# Mutating a minibinder against bacterial UDP-glucose 4-epimerase

The target is bacterial UDP-glucose 4-epimerase: MASRGSVIPLWIDQIKSGKPITITDPNMTRFMMTLDDAVDLVLYAFEHGVNGDLFVQKAPAATLEVLAESLKELYRTDTEVKVIGTRHGEKLYETLVTREEMFRSEDMGEYFRVPADARDLNYDKFFVEGQEDISKVEDYHSHNTHRLDKEEMKQLLLKLPEVREDVLK

The starting binder is: QSESELEREAYELIQEAQKITLNHDRVIKIIKELIKFLKKEKDPKSKKYIKKLKKLLKRIMGDGGFDVDADDSED

This is the structural model for those sequences.
Amino acid sequence: MASRGSVIPLWIDQIKSGKPITITDPNMTRFMMTLDDAVDLVLYAFEHGVNGDLFVQKAPAATLEVLAESLKELYRTDTEVKVIGTRHGEKLYETLVTREEMFRSEDMGEYFRVPADARDLNYDKFFVEGQEDISKVEDYHSHNTHRLDKEEMKQLLLKLPEVREDVLK
Amino acid sequence: QSESELEREAYELIQEAQKITLNHDRVIKIIKELIKFLKKEKDPKSKKYIKKLKKLLKRIMGDGGFDVDADDSED
Repeated sequence: MASRGSVIPLWIDQIKSGKPITITDPNMTRFMMTLDDAVDLVLYAFEHGVNGDLFVQKAPAATLEVLAESLKELYRTDTEVKVIGTRHGEKLYETLVTREEMFRSEDMGEYFRVPADARDLNYDKFFVEGQEDISKVEDYHSHNTHRLDKEEMKQLLLKLPEVREDVLK
Repeated sequence: QSESELEREAYELIQEAQKITLNHDRVIKIIKELIKFLKKEKDPKSKKYIKKLKKLLKRIMGDGGFDVDADDSED
């Protein structure tokens, strides 16, 4: 868990040290959430959910290529981007909601709600149609969500205090 | 606590909060951590969020249990 969140601090350290930015795969994606998004999710979940419900933000994602180029532009560096390849067990994208959870989920606009008790949804509808519908339901993951472009990514990066302090000095 | 260590802790909290199961004890912990990091940000929105989170925490914990700011010490 902690190791998946360390790319941005690692790349900032590499930039400050004058080293190439190392990427595993430029097409790998990761979800991009802010502290504000986490707060909004908590507030929303308590307003609309019951004990045992799972709430999931529909978060945007970026490729590592876009993330690295956005960071380079903010830091005004032309350092090399070095592709080092994926390690054993490393995922190209993050799965946030499994296909089974998505099948039971309620789309609430900006959020998914996965109830603890499937009867809270129109269960008979999902069960009757579910054999074919579940075959067409996908995981919710960082490859199949809204993709940030470079300008959007730079705006999110500026919400990080370290980036803002470094860039605005 | 260094700035880069604090950034890593905030990032890990955000990763943990990408999805949330409404469970009384787990959510109280997450709310308290969110308030902690919001207090350290230099964003005007943080005051509004802290107020909303403290109100929510008071509701979850009941009238006699809200003590998030009782010892407002620096981390």

None of these binders has been made or assayed; all structures and binding effects are predictions.

## 1. Q15R

Binder Q15, in helix 1, only grazes target E94. With Q15R, predicted affinity is essentially unchanged, so the starting design remains the baseline. The arginine merely brushes target R4 and E94, apparently too loosely to form a useful salt bridge.

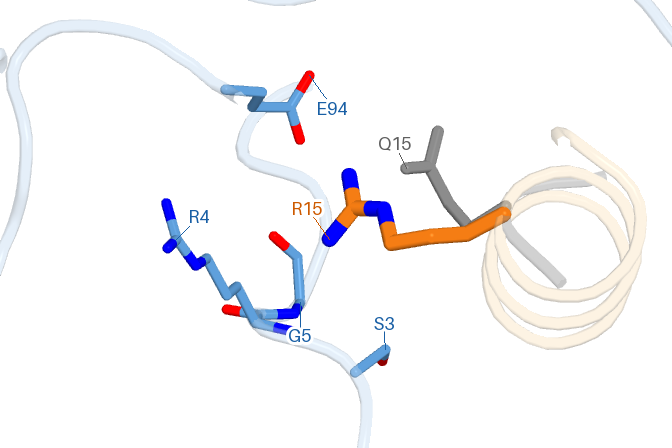
Q15R near target R4 and E94, with the old side chain gray, the new one orange and target residues blue. Dashes in these pictures mark polar contacts in a single prediction; the text goes by what most predictions agree on, which may be fewer bonds.

## 2. E7M, Q15M, L53V

Besides Q15, this mutant replaces binder E7, which rests against target E162, and L53, which meets target V39 and L43 from helix 3. It is computed to be strongly unfavorable and is dropped. No reliable pose emerges. Shortening L53 may weaken a hydrophobic contact, but no single mutation can be blamed.

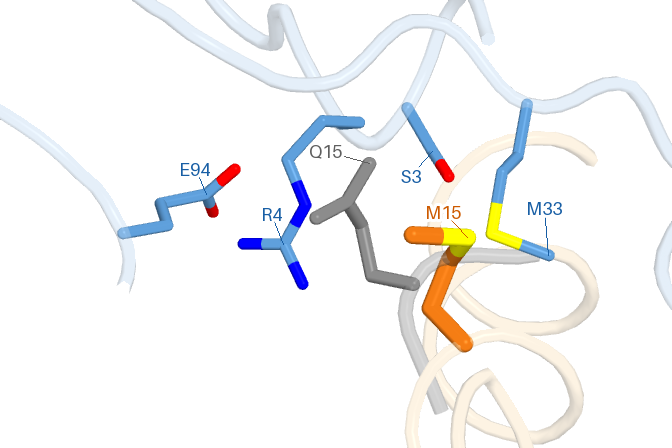
Q15M with target R4, M33 and E94.

## 3. E12L, K19M

Binder E12 has no lasting target contact, while loop residue K19 lies across target L54, V56 and L96 and hydrogen-bonds to the L96 backbone. Predicted affinity decreases sharply, and the baseline stands.

Binder L12 finds no partner, and M19 keeps the packing but loses the hydrogen bond. Lysine's amino group probably matters, although E12L could contribute.

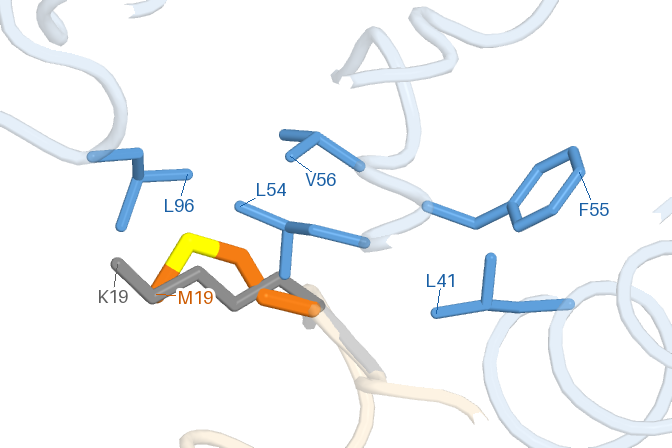
K19M among target L54, V56 and L96.

## 4. I31E, L34V, L38K

These helix 2 positions face a target helix: binder I31 touches its V42, L34 its A38 and V39, and L38 its L35 and V39. The mutant comes out far behind in the prediction and is discarded. It cannot be placed with confidence, plausibly because burying charges against this hydrophobic surface is costly.

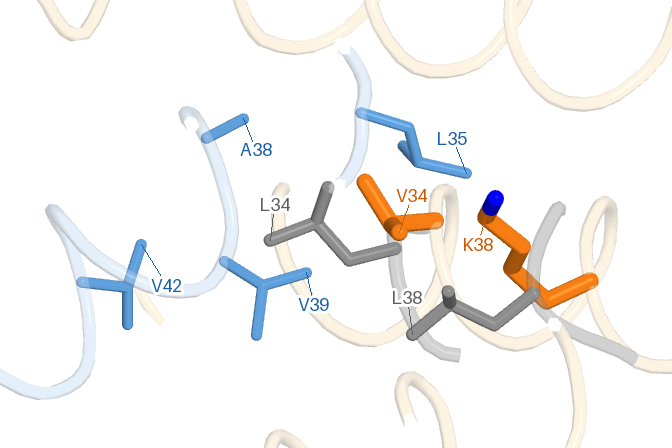
L34V and L38K, overlaid on the earlier pose, with target L35, A38, V39 and V42.

## 5. E7N, F37W

Binder E7 contacts target E162, and F37 in helix 2 just reaches target L35. The pair is computed to be neutral and is not kept. N7 hydrogen-bonds to target E162 and W37 settles against target L35, so added contacts need not raise predicted affinity.

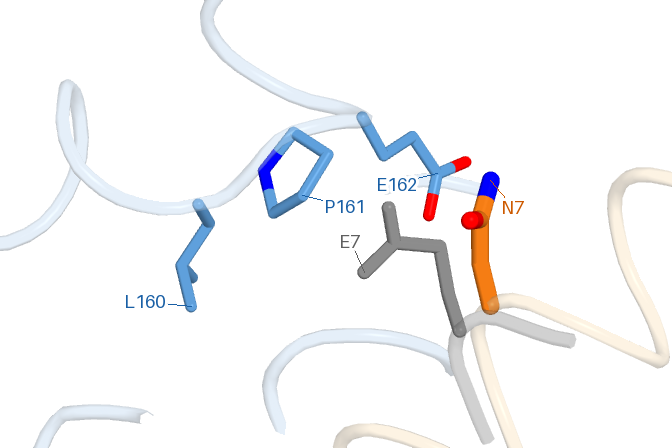
E7N beside target L160, P161 and E162.

## 6. I20L, L22M

Both positions lie in the binder's strand, whose backbone hydrogen-bonds to target G52, D53 and F55. I20 touches target L41, while L22 touches target A45, F46, G49, V50 and F55. Predicted affinity increases, making this the baseline.

The strand pairing survives. L20 also reaches target V42, and M22 sits against target A45, N51, D53 and F55. Binder K19 gains a salt bridge to target E101, while binder Q18 loses its backbone bond to target Q57. The reshaped side chains may seat the strand better, though their effects are not separable.

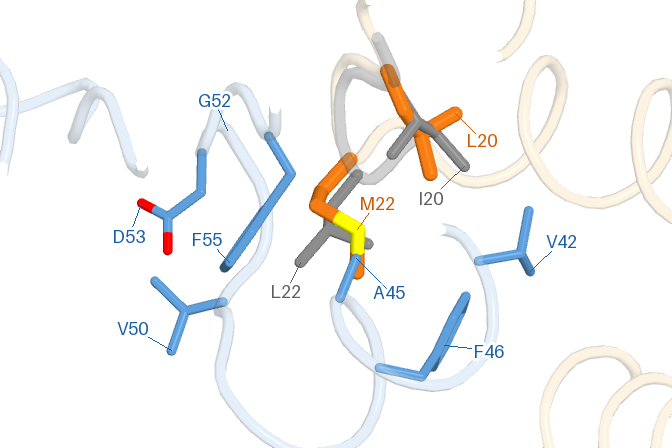
I20L and L22M with target V42, A45, D53 and F55.

## 7. S4E, K19E, I60L

Binder S4 skims target P9 and D13, K19 bonds to target L96 and E101, and I60 leans on target F46. The combination is computed to be highly unfavorable and is rejected.

E4 has no stable contact, and L60 still meets target F46. E19 retains target L54 and V56 but loses both polar interactions. Charge reversal is the likeliest cause, since glutamate cannot donate that hydrogen bond and would repel target E101.

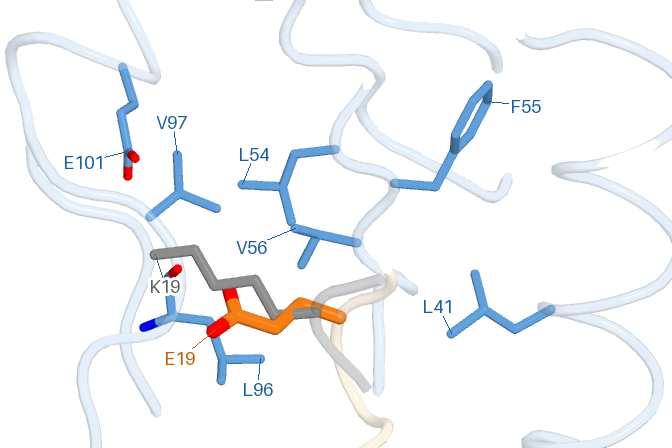
K19E with target L54, V56, L96 and E101.

## 8. A17V

Late in helix 1, binder A17 scarcely reaches target M33, A38 and L41. A17V comes out ahead in the prediction and becomes the baseline. Valine nestles against target A38, L41 and V42. Filling this hydrophobic space seems to outweigh the contacts that binder L34, L38 and E41 lose with target A38 or L35.

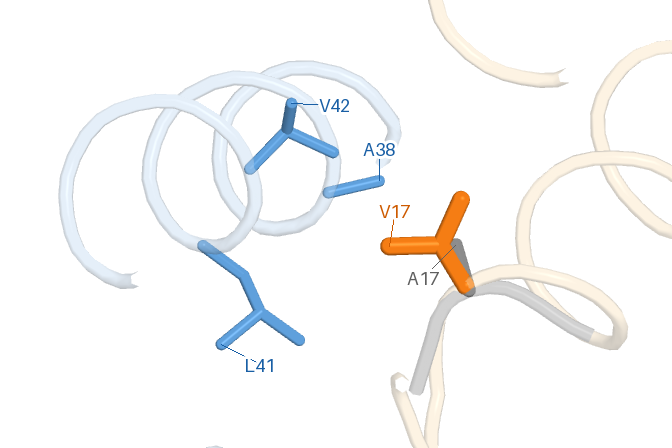
A17V facing target A38, L41 and V42.

## 9. Y11W

Binder Y11, in helix 1, lies against target G5 and S6. Predicted affinity holds steady with tryptophan, so tyrosine stays. W11 touches target G5 and hydrogen-bonds to its backbone but gives up S6, perhaps an even trade.

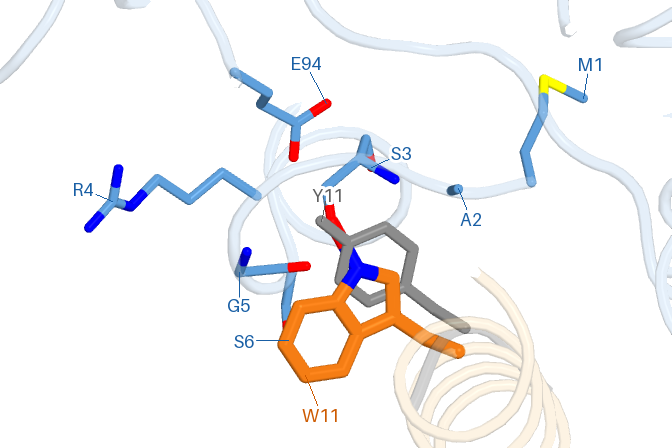
Y11W near target G5 and S6.

## 10. Q18F, M22Y

Binder Q18 contacts target M33 and L96, and M22 now contacts target A45, F46, D53 and F55. In the prediction this mutant falls far behind, leaving the baseline in place.

F18 adds target F31 and A59 and restores the backbone bond to Q57. Y22 keeps the strand pairing but shifts from target D53 and F55 toward G49, V50 and N51. The contacts do not readily explain the drop; one or both rings may fit poorly.

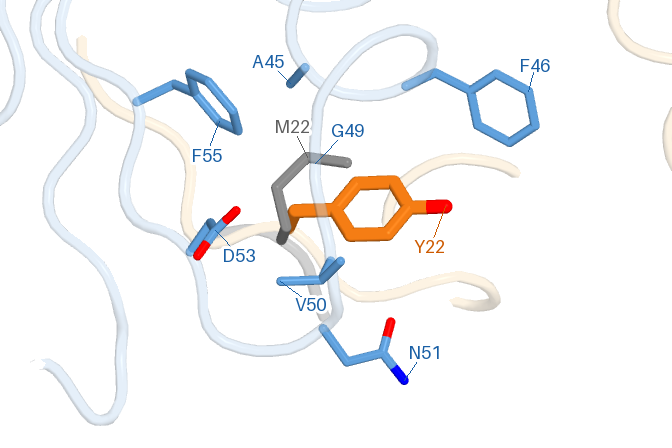
M22Y among target A45, F46, V50 and F55.

## 11. L56V

In helix 3, binder L56 rests on target F46. L56V is computed to make little difference and is not adopted. Valine still reaches target F46, which gains binder R59 and loses binder M22 as neighbors, suggesting a patch that tolerates small rearrangements.

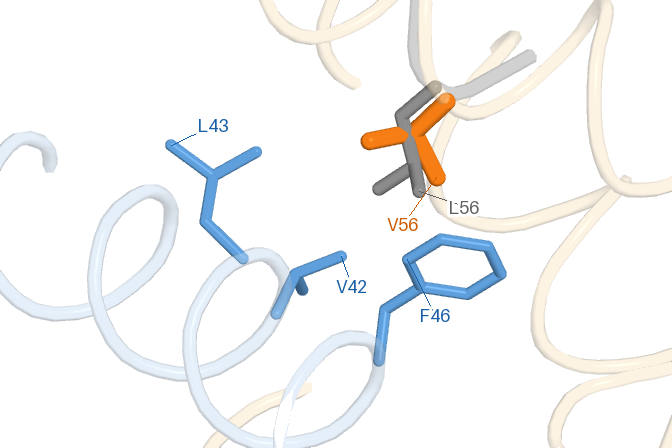
L56V with target V42, L43 and F46.

## 12. E7L, Y11I, Q18K

Binder E7 touches target L160 and E162, bonding to the latter's backbone but sitting near its negative charge. Y11 meets target G5 and S6, and Q18 meets target M33 and L96. Together the mutations are computed to be favorable, and all three enter the baseline.

L7 and I11 both pick up target P9, and K18 forms a salt bridge with target E94. Binder R8 also pairs with target D13, and binder L6 reaches target P161. Reduced repulsion, extra packing and new charge pairs could each help.

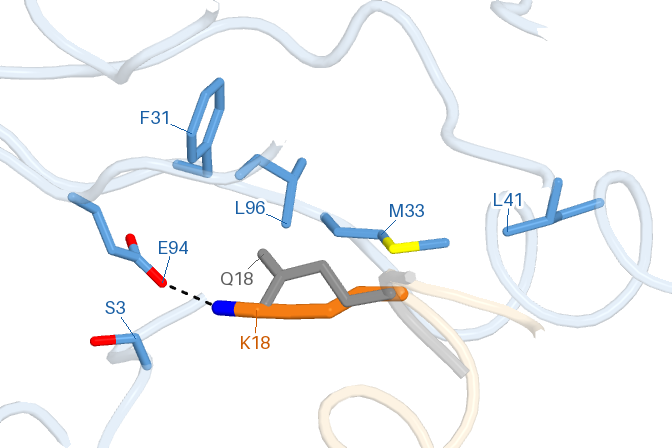
Q18K with target M33, E94 and L96.

## 13. D67N

Binder D67 sits in the C-terminal loop without a persistent target contact. The mutant comes out level in the prediction, and the baseline is unchanged. N67 is equally unengaged, so this charge probably matters little.

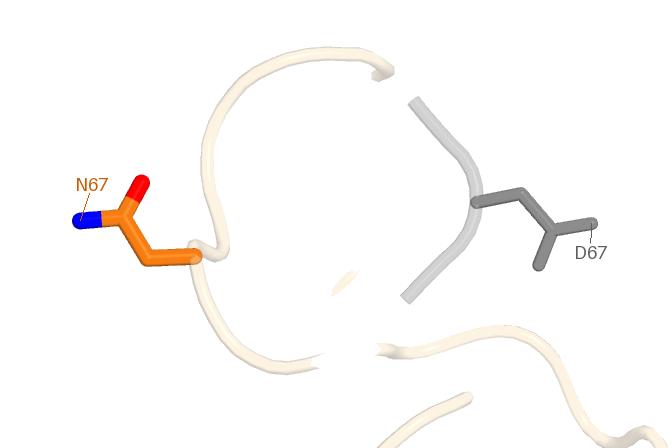
D67N, with the old binder overlaid on the new pose and no target residue close enough to draw.

## 14. I11F, I14L

In helix 1, binder I11 contacts target G5 and P9, and I14 covers target M33, T34 and L35. Predicted affinity decreases, so both isoleucines stay.

L14 keeps the same partners, while F11 meets target S6, I8 and P9. Binder E3, L6 and L7 lose packing against target E165, P161 and E162, respectively. The pair may nudge the start of the helix out of position.

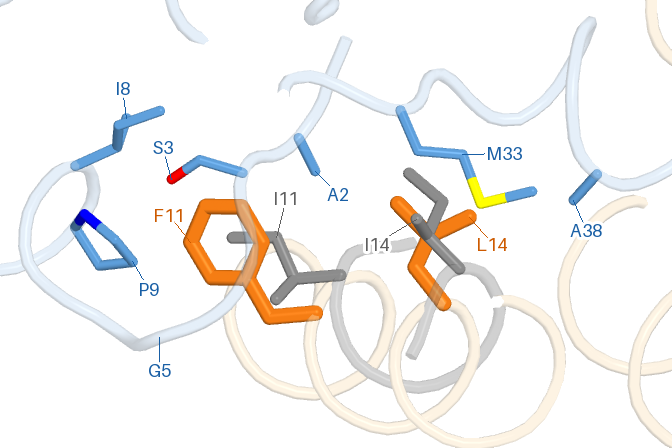
I11F and I14L with target G5, I8, P9 and M33.

## 15. L38V, K45H, K52E

Binder L38 now only brushes target L35 and V39. In helix 3, K45 forms a salt bridge with target D36, and K52 touches target L43. This mutant lands far behind in the prediction and is set aside.

None of the replacements holds a target contact, and binder R8 loses its bridge to target D13. Removing positive charge near an acidic part of the target is a plausible contributor.

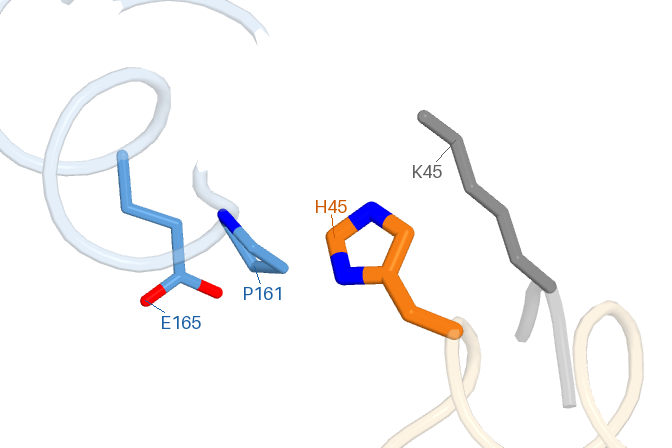
K45H near target P161 and E165, with the old binder overlaid on the new pose.

## 16. K39E, D67N

Neither binder K39, in helix 2, nor D67 consistently touches the target. Predicted affinity stays about the same, and neither mutation is kept. The new residues also lack partners, which likely explains the indifference.

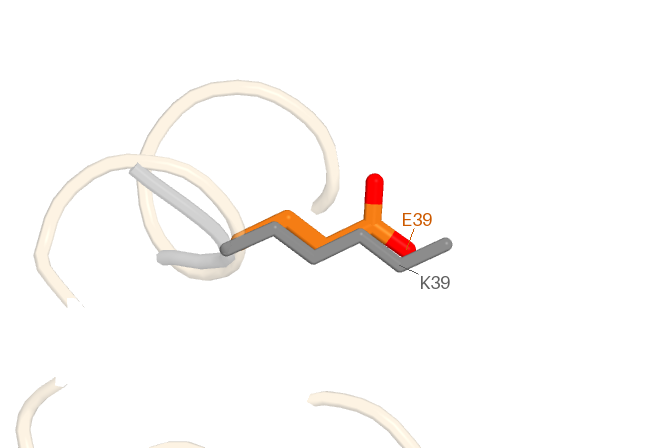
K39E, with no target residue close enough to draw.

## What the predictions favor

The best design is mutant 12, which carries E7L, Y11I, A17V, Q18K, I20L and L22M. It has a confidently modelled interface and comes out far ahead of the start in the prediction.

Its sequence is: QSESELLREAIELIQEVKKLTMNHDRVIKIIKELIKFLKKEKDPKSKKYIKKLKKLLKRIMGDGGFDVDADDSED

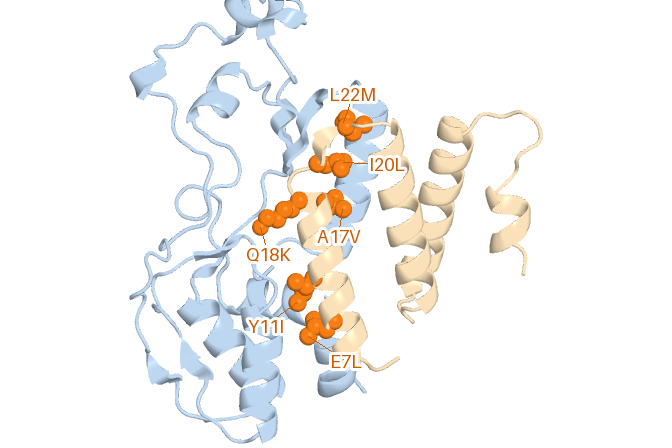
The final complex, with the target pale blue, the binder pale orange and mutated side chains as orange spheres.

The predictions favor a binder strand paired with target G52, D53 and F55, carrying leucine at 20 and methionine at 22. Valine at binder position 17, against target A38, L41 and V42, is the only individually isolated gain. Aliphatic residues suit binder positions 7, 11 and 14, while hydrophobic side chains at 31, 34, 49, 53, 56 and 60 cover the target helix from V39 to F46.

Around that core, positive residues appear to suit the target's acids: binder R8, K18, K19 and K45 pair with target D13, E94, E101 and D36, respectively.

The warnings all come from combined mutations, so they are tentative. On the binder, the predictions favor keeping K19 and the lysines at 45 and 52, and avoiding charges on helix 2's hydrophobic face, aromatic rings at 18 and 22 together, and I11F combined with I14L.